Researcher: The target is a cupin domain-containing protein from Pseudomonadota, and the binder is a nanobody, with each chain numbered sequentially.
Target sequence: MPIHTLHFAPAACAPNHPRWPVILYLGAIPADEDAARAFETRFAAHGWQGGWRGEVYPYVHYHAHAHEVLGVARGRARLRLGAEAGRTVEVGPGDGILLPAGTAHQCLSATADFEVVAAYPPGQSPDLQTAPATEAQRRAIADLPAPPTDPLLGTGGAVAAHWAGHPPVSAGSGKLATLSRERLS
Starting binder sequence: QVQLQESGGGLVQAGDSLRLSCAASGRTDSIKSVGWFRQAPGKEREFVAGINLIDGYTHYADFVKGRFTISRDNVKNTVYLQMNSLKPEDTAVYYCAASERQLTKFRPEDLDYWGQGTQVTVSS

Structure prediction before any mutation:
């Protein structure tokens, strides 16, 4: 499974995360008819909670008090991650998107059947923010701890490699961090 | 199963206020979105206001123009529609509806559960 990381600088309309990247899990759930249930089961097995199925809002928004994972259950969408400091990605069934707190996101376009499964670390609930972050919100984002588990990979995973204050799993060793151009347009 | 019970309808005069309530019972933890719809005689059901329960985001139809406010009480599993500055054109049966999904648009076909409706009549 290809895993990609995207770091975003602060944007005018949203802070993004000061240290941690967005993590993309390409094809985390094999193509099958019940990816929604598979994501729900996997997120719950790794202690992520507060889940829902639904859509991604079409305007720029972020959460100051929660990290968020999205699993694409059906359809396809073009998502803008990171606002003007970010990138547009195309996502499809089985893809996972892990958003650290503060990360701007919005749905630019989607197929009529587009559906995501969302979940959050224990004790976190998404606050809806659409304005530039206050100093207090930037501090809350920076201070929100990394979760103990990766929502898709469990203990260790991409969260441990990229969020937990450790250097990326090695400089100069054999990584699987190659990005797909058509996914990152 | 989720059951929705509206209350608070009645007969009022133009300019008055009413507050509608929608109490949810059953598997209320499965509900992610709640909306108010209305239907006047001879017209199609139309969206009034909606709220997403995960993040609290609210949606309003354009005709509301700030006269109505949707809110919630998570302890009571109740969603409210405060209707101010009522007009005769607001006369309708008001329905509460809920979805197990977080919605970006409140179309009737996207709602899983419906209440029986409460009548609001605004006389001039």
């Amino acid at each position: 499974m290809p895993i990609h990381t995207l770091h975003f600088a602060p944007a005018a309309c949203a802070p993004n995360h000061p240290r941690w990247p967005v993590i993309l899990y390409l094809g985390a759930i094999p193509a099958d008819e019940d990816a929604a249930r598979a994501f729900e089961t996997r997120f719950a097995a790794h202690g992520w909670q507060g889940g829902w199925r639904g859509e991604v809002y079409p305007y720029v928004h972020y959460h100051a008090h929660a990290h968020e994972v999205l699993g694409v259950a059906r359809g396809r969408a073009r998502l803008r991650l990171g606002a003007e400091a970010g990138r547009t990605v195309e996502v499809g069934p089985g893809d996972g998107i892990l958003l650290p707190a503060g990360t701007a996101h919005q749905c630019l376009s989607a197929t009529a059947d587009f559906e995501v499964v969302a979940a959050y670390p224990p004790g976190q609930s998404p606050d809806l923010q659409t304005a530039p972050a206050t100093e207090a919100q930037r501090r809350a984002i920076a201070d929100l701890p990394a979760p103990p588990t990766d929502p898709l990979l469990g203990t260790g995973g991409a969260v441990a490699a990229h969020w937990a204050g450790h250097p990326p799993v090695s400089a100069g060793s054999g990584k699987l961090a190659t990005l797909s151009r058509e996914r990152l347009s | 199963q989720v059951q929705l019970q509206e209350s608070g309808g009645g007969l009022v005069q133009a300019g008055d206020s009413l507050r509608l309530s929608c109490a949810a019972s059953g598997r209320t933890d499965s509900i992610k979105s709640v909306g108010w719809f209305r239907q006047a005689p001879g017209k199609e059901r139309e969206f009034v206001a909606g709220i997403n329960l995960i993040d609290g985001y609210t949606h309003y139809a354009d005709f509301v123009k700030g006269r109505f406010t949707i809110s919630r009480d998570n302890v009571k599993n109740t969603v409210y529609l405060q209707m101010n500055s009522l007009k005769p054109e607001d006369t309708a049966v008001y329905y509460c509806a809920a979805s197990e999904r977080q919605l970006t648009k409140f179309r009737p076909e996207d709602l899983d559960y419906w209440g029986q409706g409460t009548q609001v009549t605004v006389s001039s």

Modeller: The structures and outcomes discussed here are all computed; better and worse reflect predicted interface scores, not measured affinities.

Researcher: Trial 1 is K105G, on the starting design. Is it predicted to impair binding to the target?

Modeller: No; predicted binding is left about where it was, and the working design stays unchanged. Lys105 sits in CDR3 and only grazes the target's Glu55. Gly105 does the same. The lysine side chain seems to contribute little here, so losing its length and charge costs little.

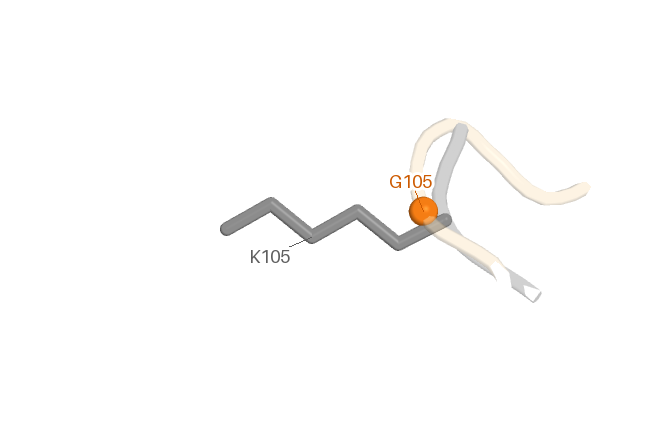
Close-up of K105G, with the old side chain in gray and the new residue in orange; target residues are blue in these close-ups, but none is near enough to be drawn here. Only one of the repeated predictions is pictured each time, with dashes for its possible hydrogen bonds; the description keeps to bonds found in a majority of the models.

Researcher: Trial 2 pairs D55N in CDR2 with L103A in CDR3. Is the pair expected to be affinity-enhancing or affinity-reducing?

Modeller: Expected to be reducing, and by a large margin, so neither swap is kept. In the working design, Asp55 hydrogen-bonds to the target's Tyr57 and lies against Tyr57 and Leu128, while Leu103 makes slight contact with Glu55 and Tyr57. With both swaps, the model no longer places the binder confidently, so there are no new contacts to read. D55N removes a negative charge and L103A removes bulk, but this trial can't say which matters more.

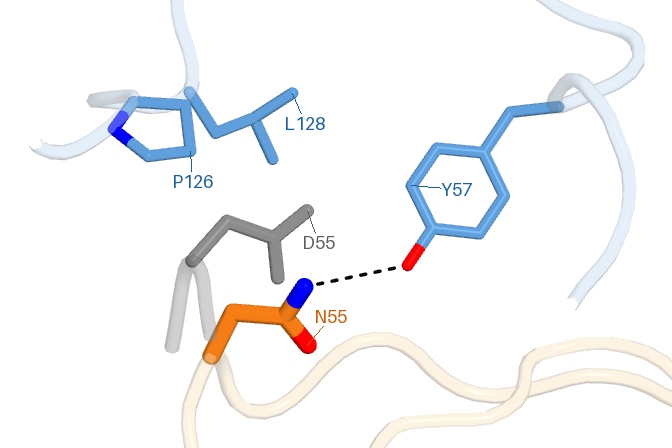
Close-up of D55N, with the target's Tyr57, Pro126 and Leu128.

Researcher: Trial 3 also joins two swaps, N52L in CDR2 and T104Y in CDR3. What happens to predicted binding?

Modeller: It likely goes down, far down, and the working design stands. Asn52 starts with a hydrogen bond to the target's Tyr57. Thr104 hydrogen-bonds to Glu55 through both its backbone and its side chain, and touches Glu55, Tyr57 and Pro58. The double variant has no reliable predicted pose. Leucine can't replace asparagine's polar contact, and tyrosine is much larger than threonine; either could plausibly hurt, and the two effects aren't separated.

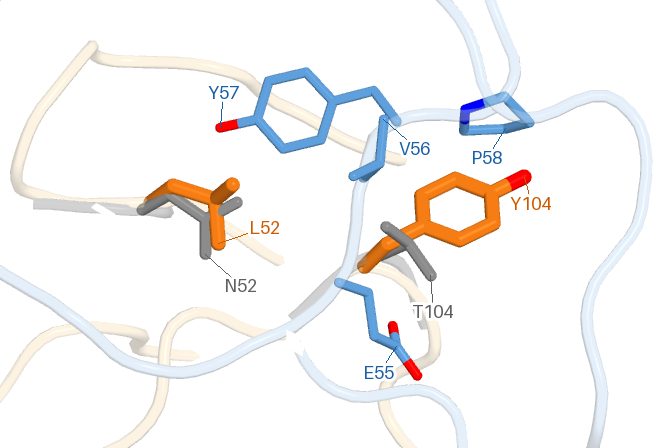
Close-up of T104Y and N52L, with the target's Glu55, Val56, Tyr57 and Pro58.

Researcher: Trial 4 is T104P alone. Is predicted binding worse or better with it?

Modeller: Much worse, so Thr104 stays. Pro104 still rests on the target's Glu55 and Tyr57, but both hydrogen bonds to Glu55 are gone, along with the contact with Pro58. A likely reason is that proline lacks the backbone N–H other residues have, as well as threonine's hydroxyl, making it a poor hydrogen-bonding substitute.

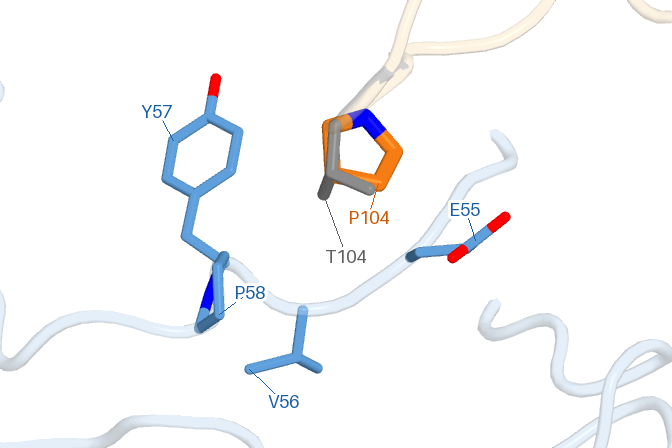
Close-up of T104P, with the target's Glu55, Val56, Tyr57 and Pro58.

Researcher: Trial 5 puts a long, charged side chain at the same position: T104R. Does the model expect it to impair binding?

Modeller: Yes, binding is predicted to be badly impaired, and the swap is dropped. The binder takes up a different pose, in which Arg104 lies against the target's Trp52 and shares a backbone-to-backbone hydrogen bond with Arg53. The links to Glu55 disappear. Arginine's positive charge might seem suited to Glu55, but its size probably doesn't suit this position.

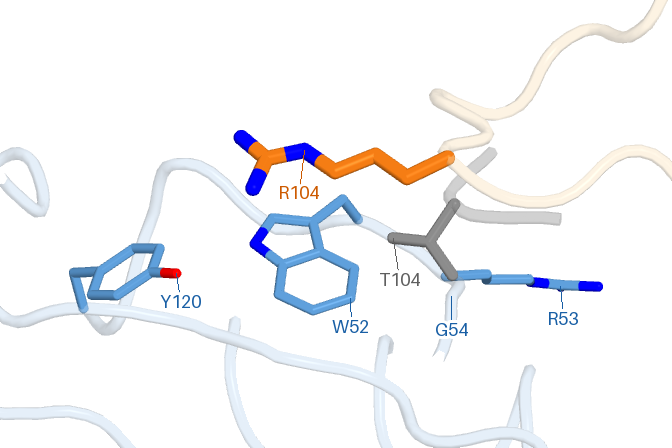
Close-up of T104R, with the old binder laid onto the new pose and the target's Trp52, Arg53, Gly54 and Tyr120.

Researcher: Trial 6 combines Q102H and D110S, both in CDR3. Are they expected to be affinity-enhancing or affinity-reducing?

Modeller: Expected to be enhancing, so both swaps enter the working design. Gln102 lies against the target's Trp52 and makes backbone-to-backbone hydrogen bonds with Arg53 and Glu55. His102 keeps all of that and adds packing and a hydrogen bond to Tyr57. Histidine's aromatic, polar ring plausibly suits that neighbour. Residue 110 has no steady target contact before or after, but since the swaps arrive together, the gain can't be assigned to His102 alone.

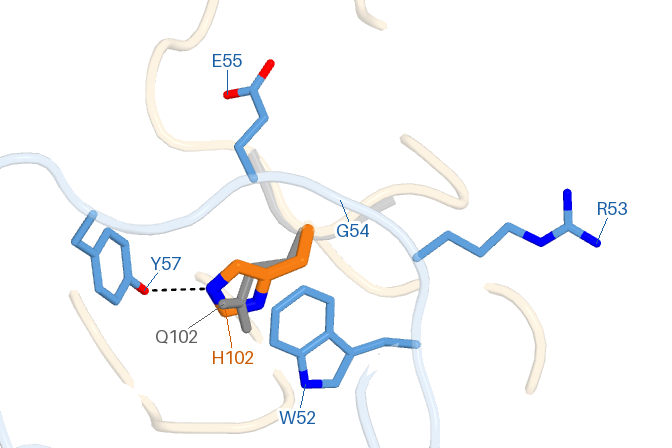
Close-up of Q102H, with the target's Trp52, Arg53, Gly54, Glu55 and Tyr57.

Researcher: Trial 7 is R101H, next door in CDR3. What happens to predicted binding?

Modeller: It likely goes down, so the working design keeps Arg101. That arginine forms salt bridges with the target's Glu55 and Glu115. His101 instead touches Arg53 and Gly54 and hydrogen-bonds to Glu115. Histidine is usually mostly neutral, so the probable cost is the loss of a firm positive charge beside two acidic residues.

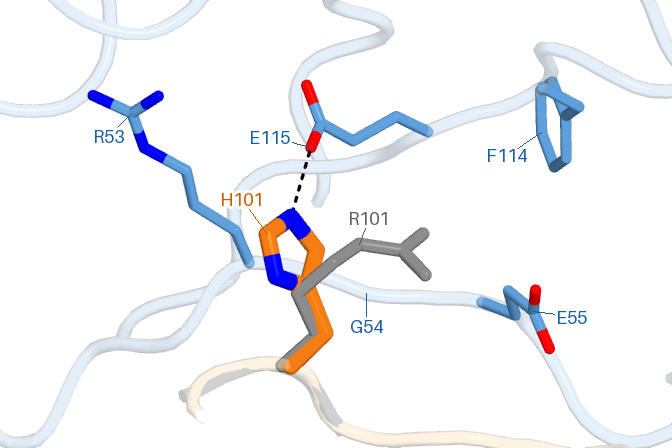
Close-up of R101H, with the target's Arg53, Gly54, Glu55, Phe114 and Glu115.

Researcher: Trial 8 returns to position 104 with T104A. Is predicted binding worse or better?

Modeller: Better, and Ala104 joins the working design. The swap gives up threonine's side-chain hydrogen bond to the target's Glu55 and its contact with Pro58. It keeps the backbone hydrogen bond to Glu55 and the packing on Glu55 and Tyr57, while Lys105 gains a backbone hydrogen bond to Glu55. The smaller side chain may simply fit better here, with the backbone doing the useful bonding.

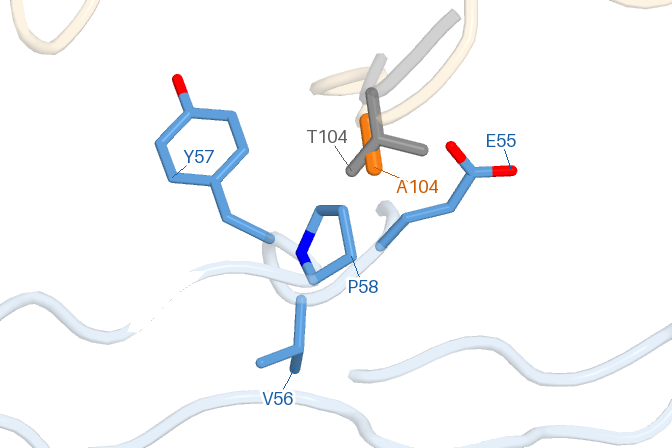
Close-up of T104A, with the target's Glu55, Val56, Tyr57 and Pro58.

Researcher: Trial 9 is A104W. Is this swap predicted to impair binding?

Modeller: Yes, severely, so Ala104 stays. Trp104 keeps the backbone hydrogen bond to the target's Glu55 and even adds contact with Pro58 and Tyr59 to that with Glu55 and Tyr57. Elsewhere, Asp55 loses its packing on Leu128. More contact at this position doesn't mean a better prediction; the indole is probably too bulky for it.

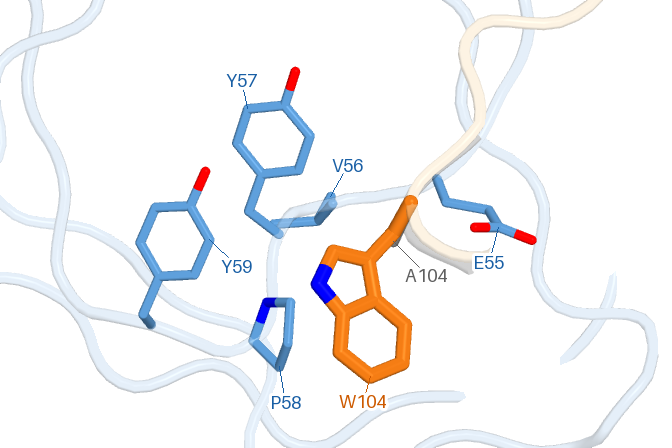
Close-up of A104W, with the target's Glu55, Val56, Tyr57, Pro58 and Tyr59.

Researcher: Trial 10 is L53F in CDR2. Is it expected to be affinity-enhancing or affinity-reducing?

Modeller: Expected to be neither, so the working design keeps Leu53. Neither the leucine nor the phenylalanine has a steady contact with the target. Exchanging one hydrophobic side chain for another away from the interface plausibly has little effect.

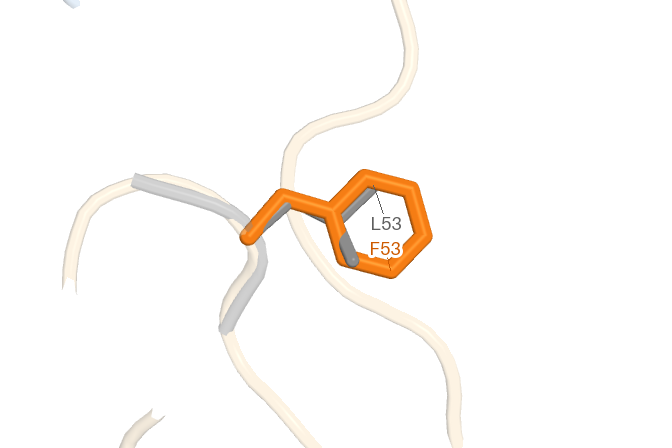
Close-up of L53F, with no target residue near enough to be drawn.

Researcher: Trial 11 is N52F, this time without a partner. What happens to predicted binding?

Modeller: It likely goes far down, and Asn52 is retained. Asn52 hydrogen-bonds to the target's Tyr57, whereas the model can't settle on a trustworthy pose for the Phe52 variant. Phenylalanine is larger and has no polar group in its side chain, so losing that hydrogen bond is a reasonable suspect.

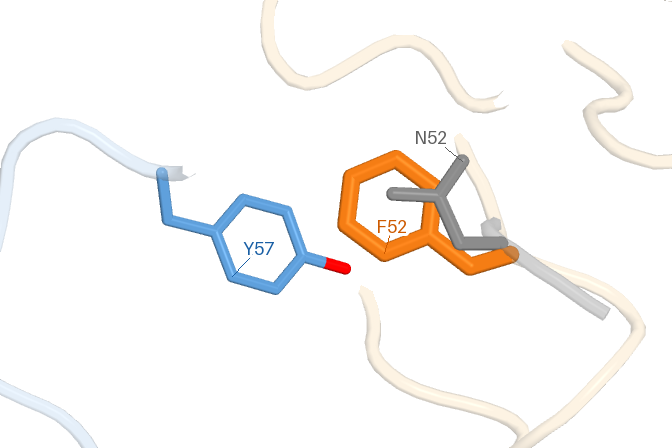
Close-up of N52F, with the variant laid onto the earlier design's pose and the target's Tyr57.

Researcher: Trial 12 joins R101K with A104W. Is predicted binding worse or better with both?

Modeller: Far worse, and neither swap is carried forward. Arg101 packs on the target's Gly54, bridges to Glu115 and has a like charge, Arg74, nearby. Lys101 keeps the salt bridge but not the packing. Trp104 makes the same contacts as in trial 9, where it alone brings a large predicted drop. Its bulk may therefore account for much of this result, leaving the effect of lysine unknown.

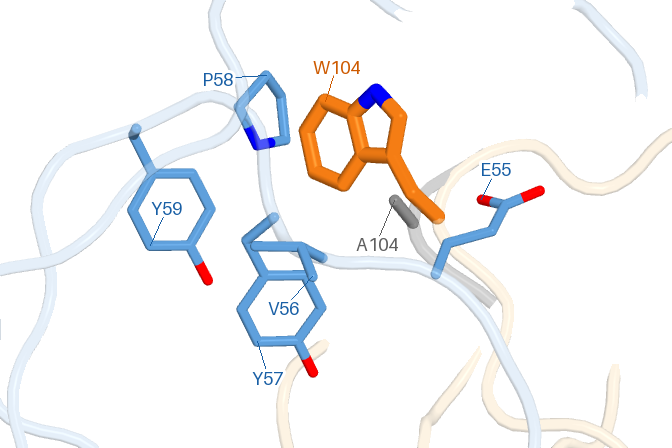
Close-up of A104W from the pair with R101K, with the target's Glu55, Val56, Tyr57, Pro58 and Tyr59.

Researcher: Trial 13 is L103W in CDR3. Does the model expect impaired binding?

Modeller: Yes, strongly impaired, so Leu103 remains. Leucine makes only light contact with the target's Glu55 and Tyr57, while Trp103 packs more fully on Glu55. The added contact doesn't help the prediction. Tryptophan's size may be hard to accommodate here.

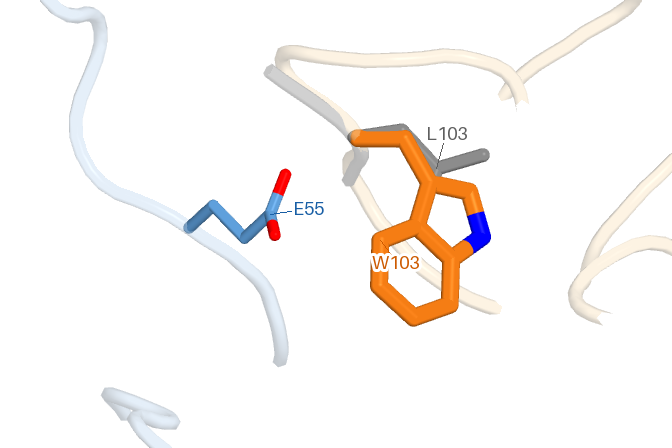
Close-up of L103W, with the target's Glu55.

Researcher: Trial 14 goes smaller at that position, with L103A. Is that expected to be affinity-enhancing or affinity-reducing?

Modeller: Expected to be strongly reducing, so leucine stays again. Ala103 has the same light contacts with the target's Glu55 and Tyr57, and Arg101 even gains packing on Glu115. The listed contacts don't explain the fall. Leucine's bulk may matter within the binder itself, but that is only an inference.

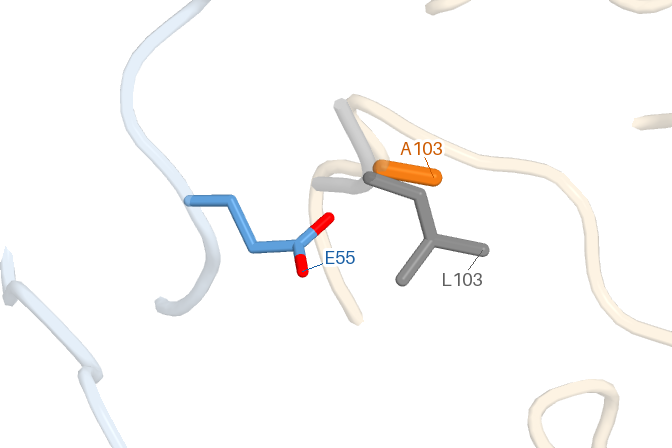
Close-up of L103A, with the target's Glu55.

Researcher: Trial 15 is R101Y. What happens to predicted binding?

Modeller: It likely goes down, and Arg101 is kept. Tyr101 packs on the target's Arg53, Gly54 and Glu115 and hydrogen-bonds to Glu115. It also removes the like charge near Arg74, yet loses the salt bridge to Glu115. As with histidine, a neutral hydrogen bond seems a weaker answer to this acidic patch than a full positive charge.

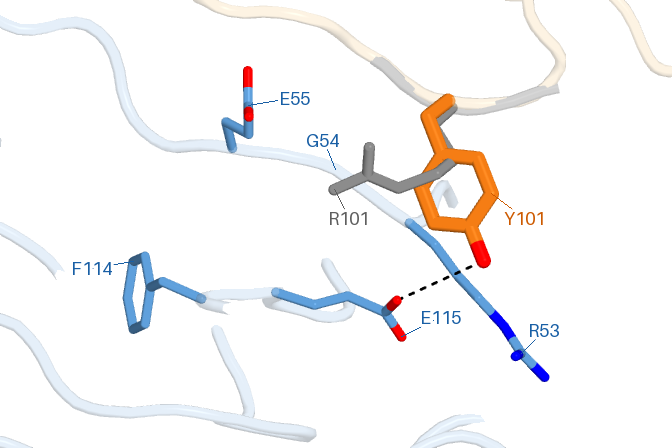
Close-up of R101Y, with the target's Arg53, Gly54, Glu55, Phe114 and Glu115.

Researcher: Trial 16 is D55H in CDR2. Is predicted binding worse or better?

Modeller: Worse, so Asp55 stays. His55 still packs on the target's Tyr57 and reaches Pro126, but the hydrogen bond to Tyr57 and the contact with Leu128 are lost. The binder's His59 gains packing on Tyr57, which evidently doesn't make up the difference. Losing aspartate's compact, hydrogen-bonding side chain is the likely cost.

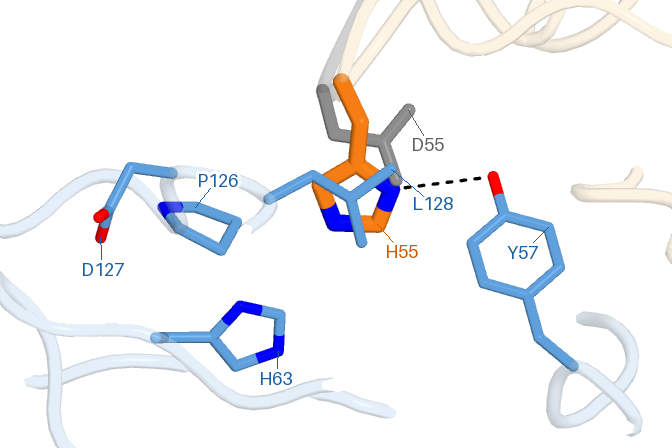
Close-up of D55H, with the target's Tyr57, His63, Pro126, Asp127 and Leu128.

Researcher: Trial 17 is Y57G, also in CDR2. Is the swap predicted to impair binding?

Modeller: No, it is predicted to improve binding, and Gly57 enters the working design. The binder's Tyr57 packs on the target's Tyr57, Tyr59 and Leu128; Gly57 leaves only faint contact with Tyr57 and Leu128. In return, the binder's His59 packs on the target's Tyr57. Removing a bulky ring may give His59 room to do so.

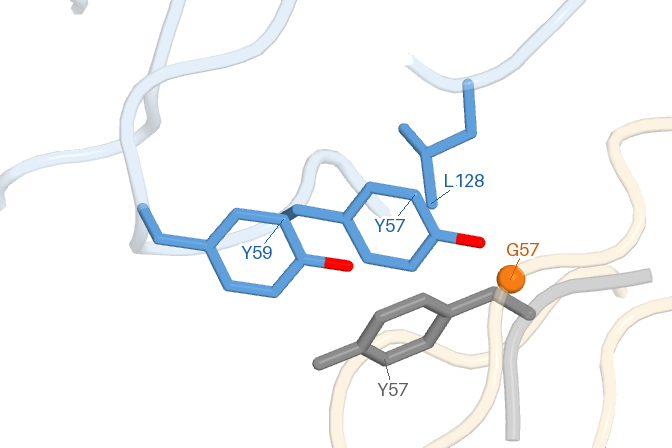
Close-up of Y57G, with the target's Tyr57, Tyr59 and Leu128.

Researcher: Which design is best overall, then?

Modeller: The one carrying Q102H, D110S, T104A and Y57G. It is predicted to be far better than the start, with a confidently modelled interface.
Final binder sequence: QVQLQESGGGLVQAGDSLRLSCAASGRTDSIKSVGWFRQAPGKEREFVAGINLIDGGTHYADFVKGRFTISRDNVKNTVYLQMNSLKPEDTAVYYCAASERHLAKFRPESLDYWGQGTQVTVSS

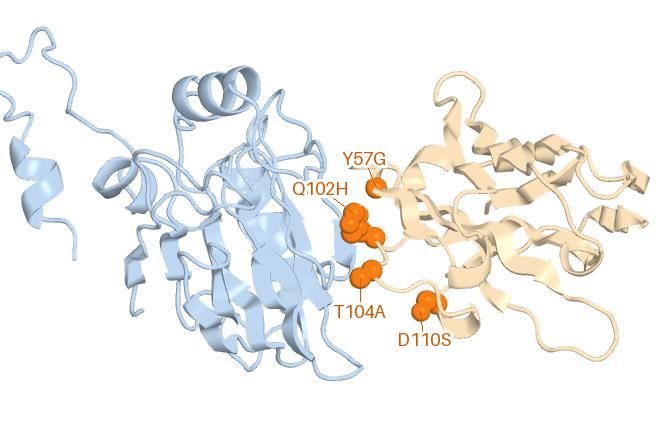
The whole final complex, with the target in pale blue, the binder in pale orange and the side chains that differ from the start as orange spheres.

Researcher: What does this target want from a binder?

Modeller: The predictions favor positive charge facing its acidic residues. Arg101 bridges to Glu115, and neutral histidine or tyrosine there does worse; lysine remains unresolved. Arg107 bridges to Glu55 in the final model, though no swap tests it.

Around the target's Tyr57, they favor compact polar groups in CDR2: Asn52 and Asp55 both hydrogen-bond to it, and N52F and D55H each lose ground. His102 adds an aromatic, polar contact, but its benefit is tied to D110S. Lys32 and Ile54 rest on Trp52, again untested.

Position 104 wants a small side chain and a free backbone hydrogen bond to Glu55. Alanine does best; proline, arginine and tryptophan do far worse, and tyrosine falls within a pair. Position 103 favors leucine over both alanine and tryptophan. At 57, glycine beats tyrosine, the only two compared.

What to avoid is bulk at 104, loss of charge at 101, and counting extra contact as a gain in itself. Positions 53 and 105 look more forgiving, on one swap each.